# Reshaping an antibody interface against CutA

The target is the periplasmic divalent cation tolerance protein CutA: MTSTAPIEGGVVVVYITTPRGKGKEIAQKLLEERLAACINITPVESGYWWQGKIENDQEDLLIVKTSMDKLPKLIEKVKEIHPYQVPEIVAVPVVACYAEYCRWVREETHQ

The starting binder is an antibody Fv: VH: QITLKESGPTLVKPTQTLTLTCTVSGFSLKDYLVHWIRQPPGKALEWLGVIYLLGLKYYNAAFMSRLTITKDNSKNQVVLTMNNMDPVDTATYYCARPDLRKMELAYWGQGTLVTVSS VL: DIQMTQSPSSLSASVGDRVTITCKASQDVYNLVAWYQQKPGKAPKLLIYDATKRHTGVPDRFSGSGYGTDFTFTISSLQPEDIATYFCQQEMSNYYTFGQGTKLEIK

Structure prediction before any mutation:
């Protein structure tokens, strides 16, 4: 039988984009408030519809690992500090996780 | 159309408190950040501060001890208050906002000249 | 705070000339630089965003380049209506800063 569950222990991955160079500051603030256990930051090239055309941009992608119950406060904090009026904040549930890693995520977000 | 308009006194005496109102139309203050900028006659633009959607504020360090920015979403108003005015504060004051997913100041008010003198 | 050092402070050129204005940031601002045009008695107008992109309605003769700390604004063929003061501005910081401005005049 599969060793995976549809939803793993209330852990989510949240994708947040910021202007290039601004990702570190936002990540630091989320970590300091225990709204995330771990945040990866990677530069990305973005393409999106803007005023009837496809625009390209350079951004930072934050890959946030946190507990499901922290998600409402995480979203509120990002809205509070994000330089865009409509920031990209997209959460996906973790369907399977190395047990020790996800336990660590839950522990660090509940200090 | 998108508009921002600064209003308030055009003459203020030294030590008095300046209150300027930025009245917006064509958009909601729930959706856009608003900045204040000033320009002394013949001099460079000076950024004063910004108010975010949920009320977070950033102020230029040179002014933060006497500067307050507030807003009332229902009245479409962003208010600049600056205490203890001095003749060096004589400037044209502007409010401005960016586009939806941008940080650049795409829309500006016409500005209002405030003179500080006895 | 991030300082934006703009040069030259003033510039006189003939119609048709190529005009170049530079701006240097005191630290890495990536591409987070805007350029504004301000005509006498008027509010600034956004010309260039993200260092290189023209704002809607801005003529093709205006362009920007640079990344990191060194930025250039160019008017490829100066027109009489381009008499203005030009400002660079960084938005990397939550505390915006403007360059000192470049006053452009026609000979």

The site includes a target loop running from H82 to E88, the helix end just before it, a second loop around R20, and strands carrying W50 and the acidic E55 and D57. Numbering is sequential along each chain shown. Nothing here is measured: all structures and outcomes come from computational prediction.

## The heavy-chain loops around target P83 and Q85

Problem: In round 1, what do heavy-chain Y32N, L100A and M103L do to the starting design?

Solution: Predicted affinity increases, and this becomes the running best. Heavy-chain N32 hydrogen-bonds to target Q85, which the tyrosine only grazes. Heavy-chain A100 trades leucine's packing on target W50 and V86 for backbone-to-backbone hydrogen bonds with Q85 and V86. Heavy-chain L103 stays against target P19 and P83 and adds Y84. Three more heavy-chain residues bond to target Q85 through their backbones, so this network plausibly helps, though no single replacement can take the credit.

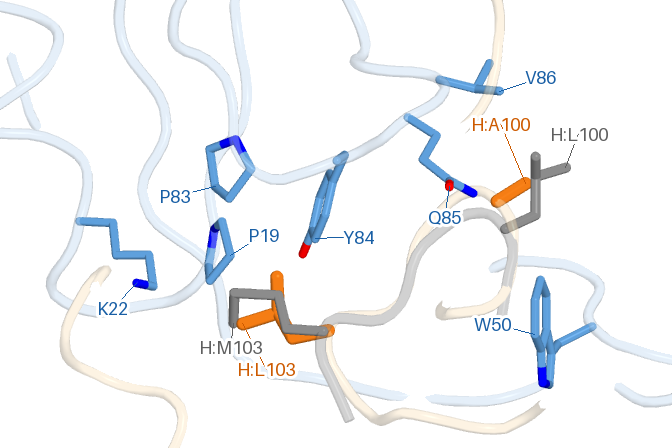
Heavy-chain M103L and L100A, with old side chains gray and new ones orange, beside target P19, W50, P83, Q85 and V86 in blue. Throughout, dashed lines are the polar contacts of just the one model drawn; the description keeps to bonds found in a majority of the models.

Problem: How does round 2 fare with heavy-chain D31S, L56Q and L103H?

Solution: The predicted effect is strongly negative, and the antibody cannot be placed reliably. In the running best, heavy-chain L56 rests on target E80 and I81, heavy-chain L103 meets target P19, P83 and Y84, and heavy-chain D31 hardly reaches the target. Making two packing leucines polar is a likely cause.

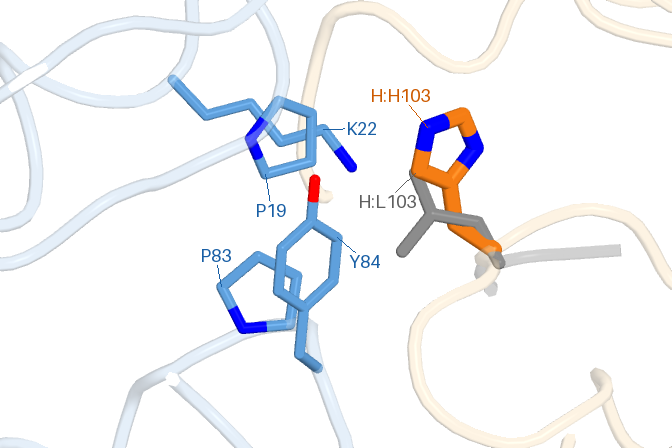
Heavy-chain L103H with target P19, K22, P83 and Y84.

Problem: What follows from heavy-chain R97I and L103D with light-chain Y30V in round 3?

Solution: Predicted affinity decreases sharply, leaving no dependable pose. Aspartate at heavy-chain 103 would put a charge against the target's proline and tyrosine rings, which is probably costly. Shrinking light-chain Y30 may also sacrifice its packing on target R20 and G21, while heavy-chain R97 has little contact to lose.

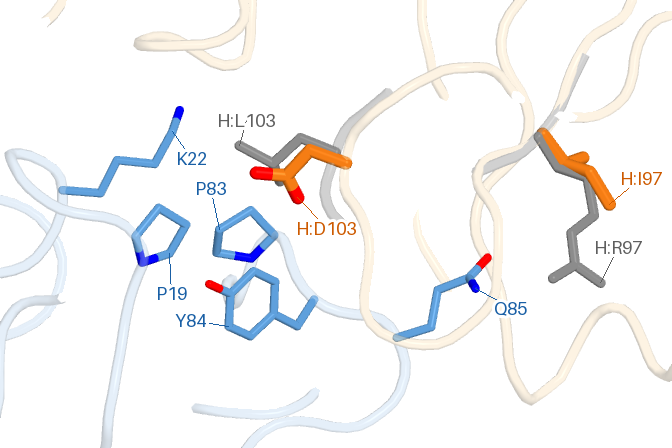
Heavy-chain L103D and R97I, overlaid on the earlier pose, near target P19, P83, Y84 and Q85.

Problem: Round 4 combines heavy-chain Y52V and P98G with light-chain S93W. What happens?

Solution: The predicted effect is very negative, and the binding mode becomes uncertain. Valine may fall short of target I81 and P83, which heavy-chain Y52 covers. Glycine could loosen the loop where the heavy-chain P98 backbone bonds to target Q85, and tryptophan adds bulk near target K22.

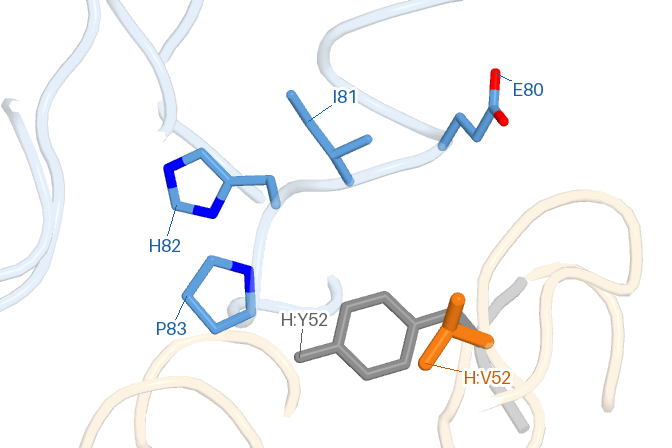
Heavy-chain Y52V, overlaid on the earlier pose, with target I81, H82 and P83.

Problem: What does heavy-chain D99E do alone in round 5?

Solution: Predicted affinity is essentially unchanged, so the running best keeps aspartate. Both residues lie against target W50 and bond to target Q85 through their backbone. The longer glutamate also hydrogen-bonds to target Q51, without evident benefit.

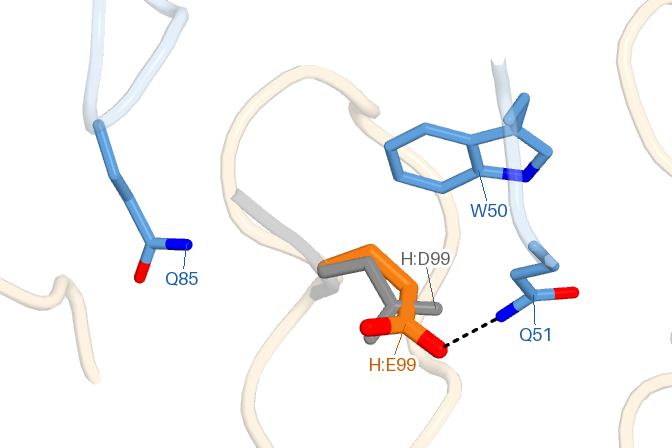
Heavy-chain D99E with target W50, Q51 and Q85.

Problem: What does heavy-chain Y52W do alone in round 6?

Solution: Predicted affinity decreases steeply, and no trustworthy pose emerges. The loss belongs to this one replacement. Tyrosine sits on target I81 and P83, and the larger indole apparently cannot stand in for it, despite also being aromatic.

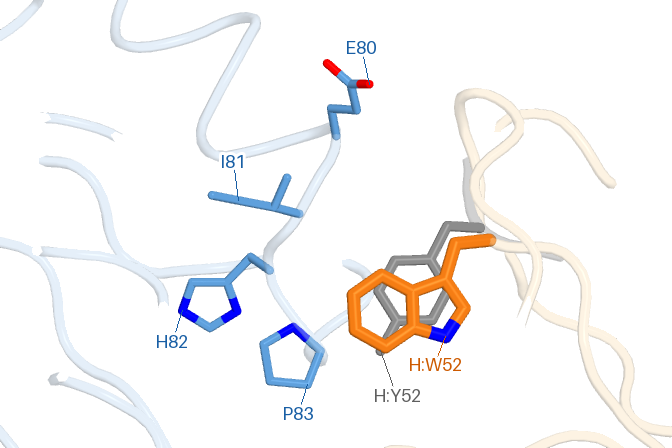
Heavy-chain Y52W beside target E80, I81, H82 and P83.

Problem: How do heavy-chain R97Q, P98H and K102L perform in round 7?

Solution: Their predicted effect is strongly negative, with the pose left unresolved. Heavy-chain K102 hydrogen-bonds to target Y48, lies along W50 and forms a salt bridge with E55. Leucine can make neither polar interaction, a plausible cost, although the other two replacements may also disturb the loop.

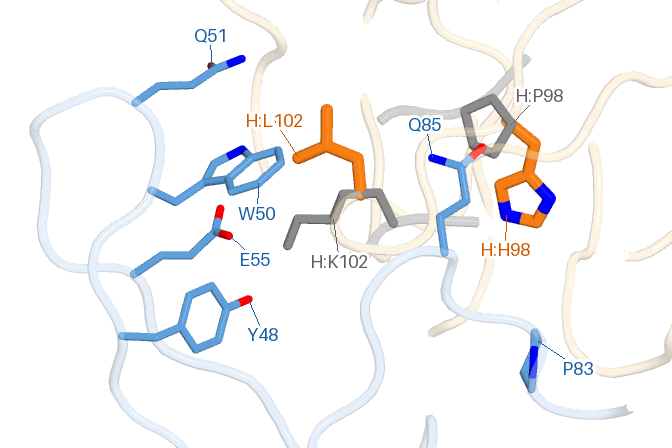
Heavy-chain K102L and P98H, overlaid on the earlier pose, with target Y48, W50, E55 and Q85.

Problem: What comes of heavy-chain L33H in round 8?

Solution: Predicted affinity increases greatly, giving a new running best. Histidine keeps leucine's packing and backbone hydrogen bond with target Q85, and it also rests on target P83 and bonds to its backbone. A ring that can both pack and hydrogen-bond seems well suited to this loop's exposed main chain.

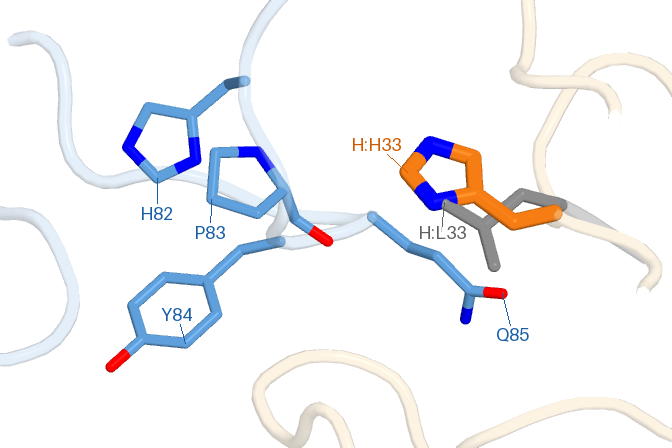
Heavy-chain L33H with target H82, P83, Y84 and Q85.

## The helix end and the acidic strand

Problem: Round 9 brings heavy-chain L53K with light-chain N31H and E91Q. What is the result?

Solution: The predicted effect is positive, and all three join the running best. Heavy-chain K53 lies against target K79 and bonds to the Q85 backbone, whereas leucine only brushes both residues. Light-chain H31 keeps the hydrogen bond to target D57 and adds packing on Q58. Light-chain Q91 sheds a charge but retains its backbone bond to target K22. The added contacts may outweigh some packing lost elsewhere, including that of heavy-chain H33 on target P83; this histidine now bonds to the target H82 backbone.

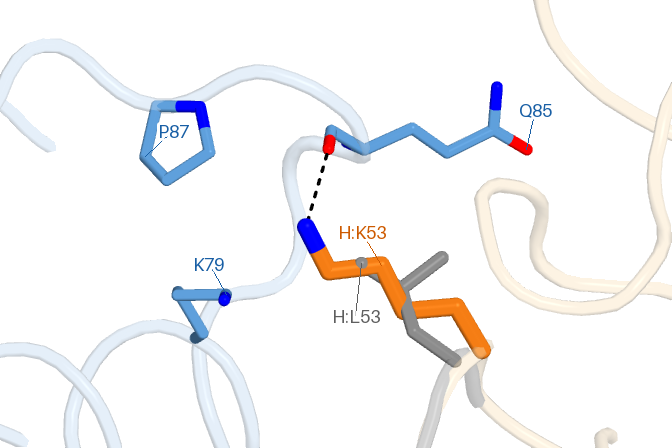
Heavy-chain L53K with target K79, Q85 and P87.

Problem: What do heavy-chain L56Y, A100Y and K102R produce in round 10?

Solution: A large decrease in predicted affinity follows. Heavy-chain R102 still bonds to target Y48, but leaves W50 and moves its salt bridge from E55 to D57. Neighbouring heavy-chain R101 loses its hold on target V86. This rearrangement may be the cost, since heavy-chain Y100 preserves alanine's contacts and heavy-chain Y56 adds target K29 and E80.

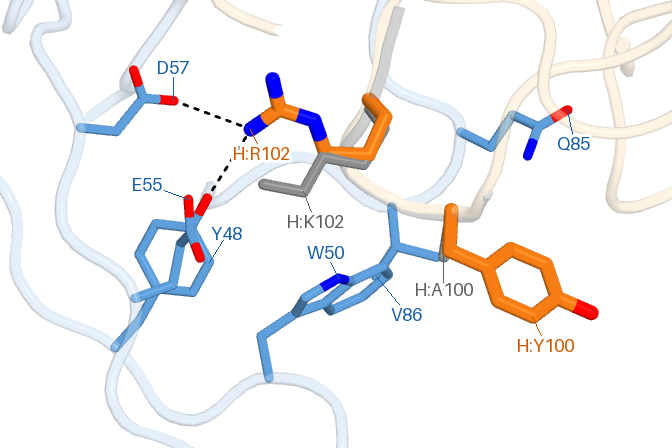
Heavy-chain K102R and A100Y with target Y48, W50, E55, D57 and V86.

Problem: How does round 11 go with heavy-chain H33T and A100I plus light-chain Y49H?

Solution: The predicted effect is heavily negative. Heavy-chain T33 lacks histidine's bond to the target H82 backbone and its packing on Q85. Heavy-chain I100 still touches target V86 but loses the backbone pairing, and light-chain H49 gives up tyrosine's hydrogen bond and packing with target E55. Any of these losses could contribute.

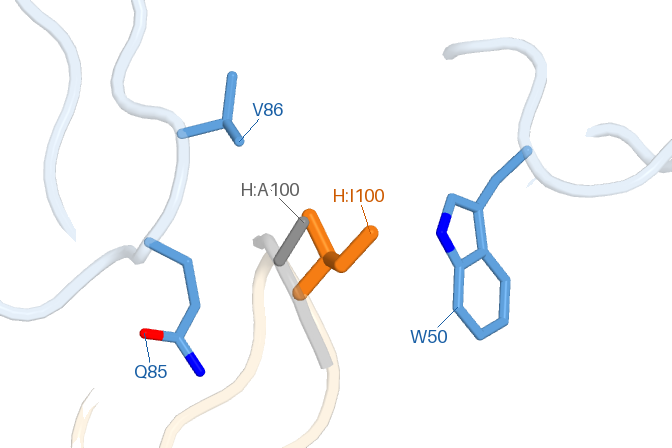
Heavy-chain A100I with target W50, Q85 and V86.

Problem: What happens in round 12 with heavy-chain Y52W and L54G plus light-chain H55N?

Solution: Predicted affinity decreases sharply. Tryptophan here settles on target I81, H82 and P83, but heavy-chain H33 and Y58 lose their bonds to target H82 and K29, respectively. Glycine removes leucine's packing on target K79 and E80, while light-chain N55 only skims target Q51. Round 6 makes the tryptophan a reasonable suspect.

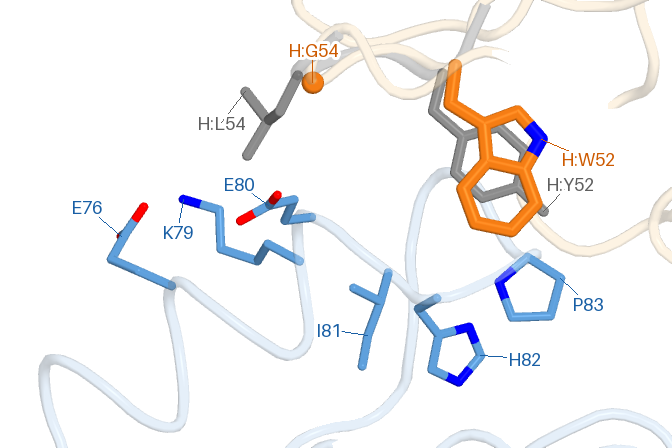
Heavy-chain Y52W and L54G with target K79, E80, I81 and P83.

Problem: Where do heavy-chain D99S and A100W with light-chain Y49R lead in round 13?

Solution: The predicted effect is roughly neutral, and the running best stands. Heavy-chain S99 stays against target W50. Heavy-chain W100 covers target W50 and V86, with a backbone bond to Q85 in place of the earlier pairing. Light-chain R49 engages target E55 through a salt bridge. Bulk at heavy-chain 100 therefore appears tolerable, at least in this combination.

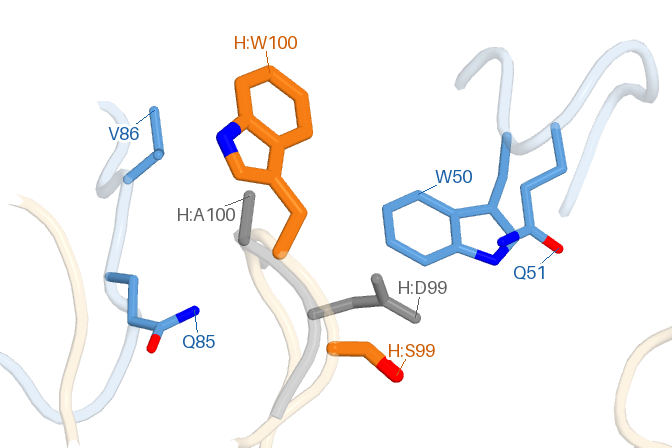
Heavy-chain A100W and D99S with target W50, Q51, Q85 and V86.

## The contacts at target I81, Q85 and Q58

Problem: What do heavy-chain N32Y and Y52R with light-chain H31Y do in round 14?

Solution: Predicted affinity decreases. Heavy-chain Y32 loses asparagine's hydrogen bond to target Q85. Heavy-chain R52 exchanges ring packing on target I81 and P83 for bonds to the I81 and H82 backbone, while heavy-chain H33 loses its own bond there. Light-chain Y31 releases target D57 but lies against R20 and Q58 and bonds to their backbones, apparently too little to compensate.

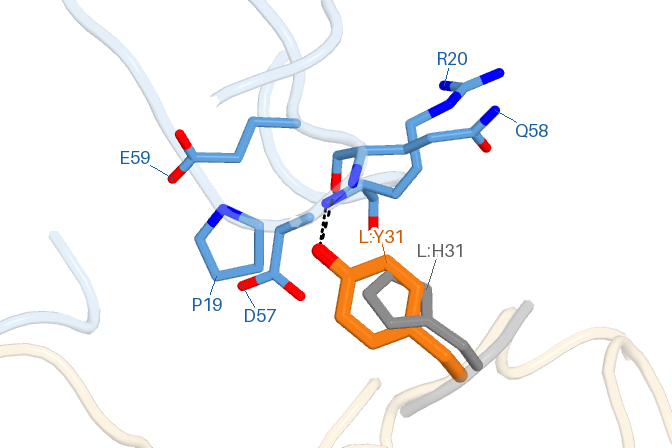
Light-chain H31Y with target R20, D57 and Q58.

Problem: Round 15 pairs heavy-chain Y52G with light-chain L32I and S93D. How does it fare?

Solution: The predicted effect is strongly negative. Both light-chain positions remain marginal contacts, whereas glycine strips away the ring covering target I81 and P83. That lost packing is the likeliest explanation.

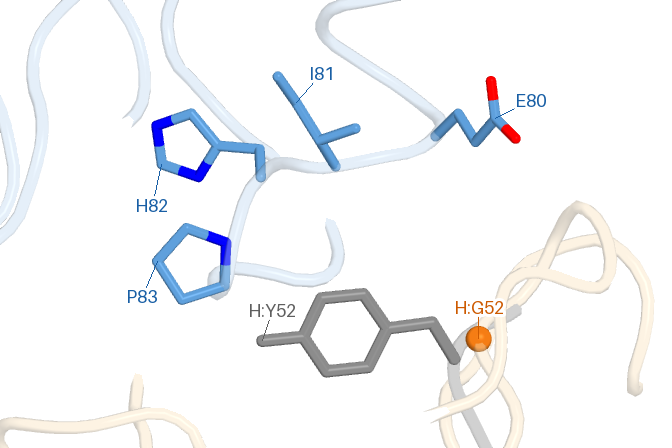
Heavy-chain Y52G with target E80, I81, H82 and P83.

Problem: What about heavy-chain N32Y and Y52R with light-chain H31Q in round 16?

Solution: Predicted affinity decreases by a wide margin. The heavy-chain replacements again forfeit a hydrogen bond to target Q85 and packing on I81 and P83, and light-chain Q31 scarcely reaches target R20, D57 or Q58. Only light-chain 31 differs from round 14, so tyrosine outperforms glutamine in this setting, probably through its fuller contact.

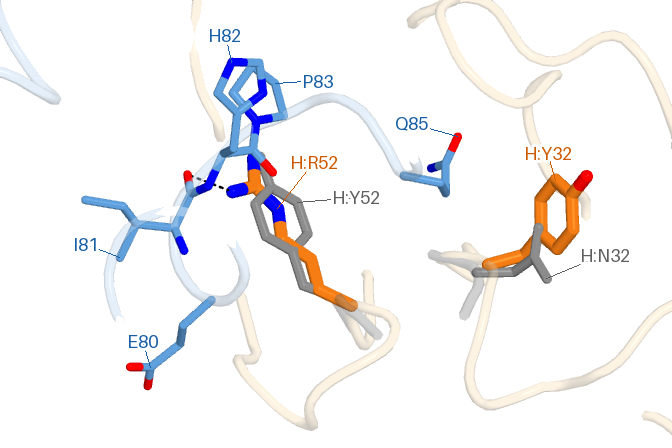
Heavy-chain Y52R and N32Y with target I81, H82, P83 and Q85.

Problem: What does heavy-chain N32G do alone in round 17?

Solution: Predicted affinity holds about level, and the running best keeps asparagine. Glycine loses the hydrogen bond and most contact with target Q85, but the backbones of heavy-chain P98 and D99 gain bonds to that residue, which may make up the difference.

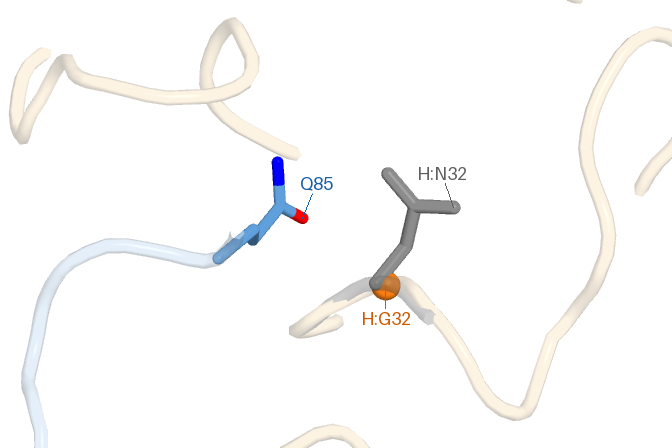
Heavy-chain N32G beside target Q85.

## The whole interface

The overall best comes from round 9, with predicted affinity far above the start. It carries heavy-chain Y32N, L33H, L53K, L100A and M103L, and light-chain N31H and E91Q.

Its sequence is: VH: QITLKESGPTLVKPTQTLTLTCTVSGFSLKDNHVHWIRQPPGKALEWLGVIYKLGLKYYNAAFMSRLTITKDNSKNQVVLTMNNMDPVDTATYYCARPDARKLELAYWGQGTLVTVSS VL: DIQMTQSPSSLSASVGDRVTITCKASQDVYHLVAWYQQKPGKAPKLLIYDATKRHTGVPDRFSGSGYGTDFTFTISSLQPEDIATYFCQQQMSNYYTFGQGTKLEIK

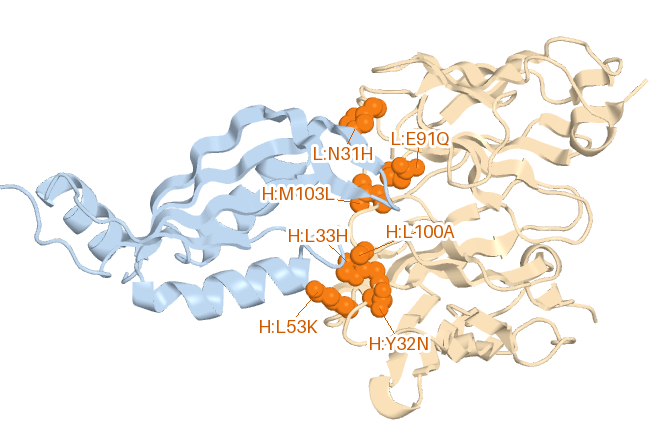
The final complex, with the target pale blue, the binder pale orange and side chains that differ from the start as orange spheres.

The predictions favor a binder that surrounds target Q85 and hydrogen-bonds to the nearby backbone. Histidine at heavy-chain 33 has the clearest support. Heavy-chain N32, K53 and A100 join this network, though glycine is tolerated at 32, as is tryptophan at 100 in one combination.

For packing, they favor tyrosine at heavy-chain 52 against target I81 and P83, and leucine at heavy-chain 103 against target P19, P83 and Y84. Along the acidic strand, they favor lysine at heavy-chain 102, spanning target Y48, W50 and E55, and hydrogen-bond donors at light-chain 31 and 49.

The clearest replacement to avoid is heavy-chain Y52W. On the less direct evidence of combined replacements, the predictions also disfavor small or charged residues at heavy-chain 52, polar ones at heavy-chain 103, and leucine or arginine in place of heavy-chain K102.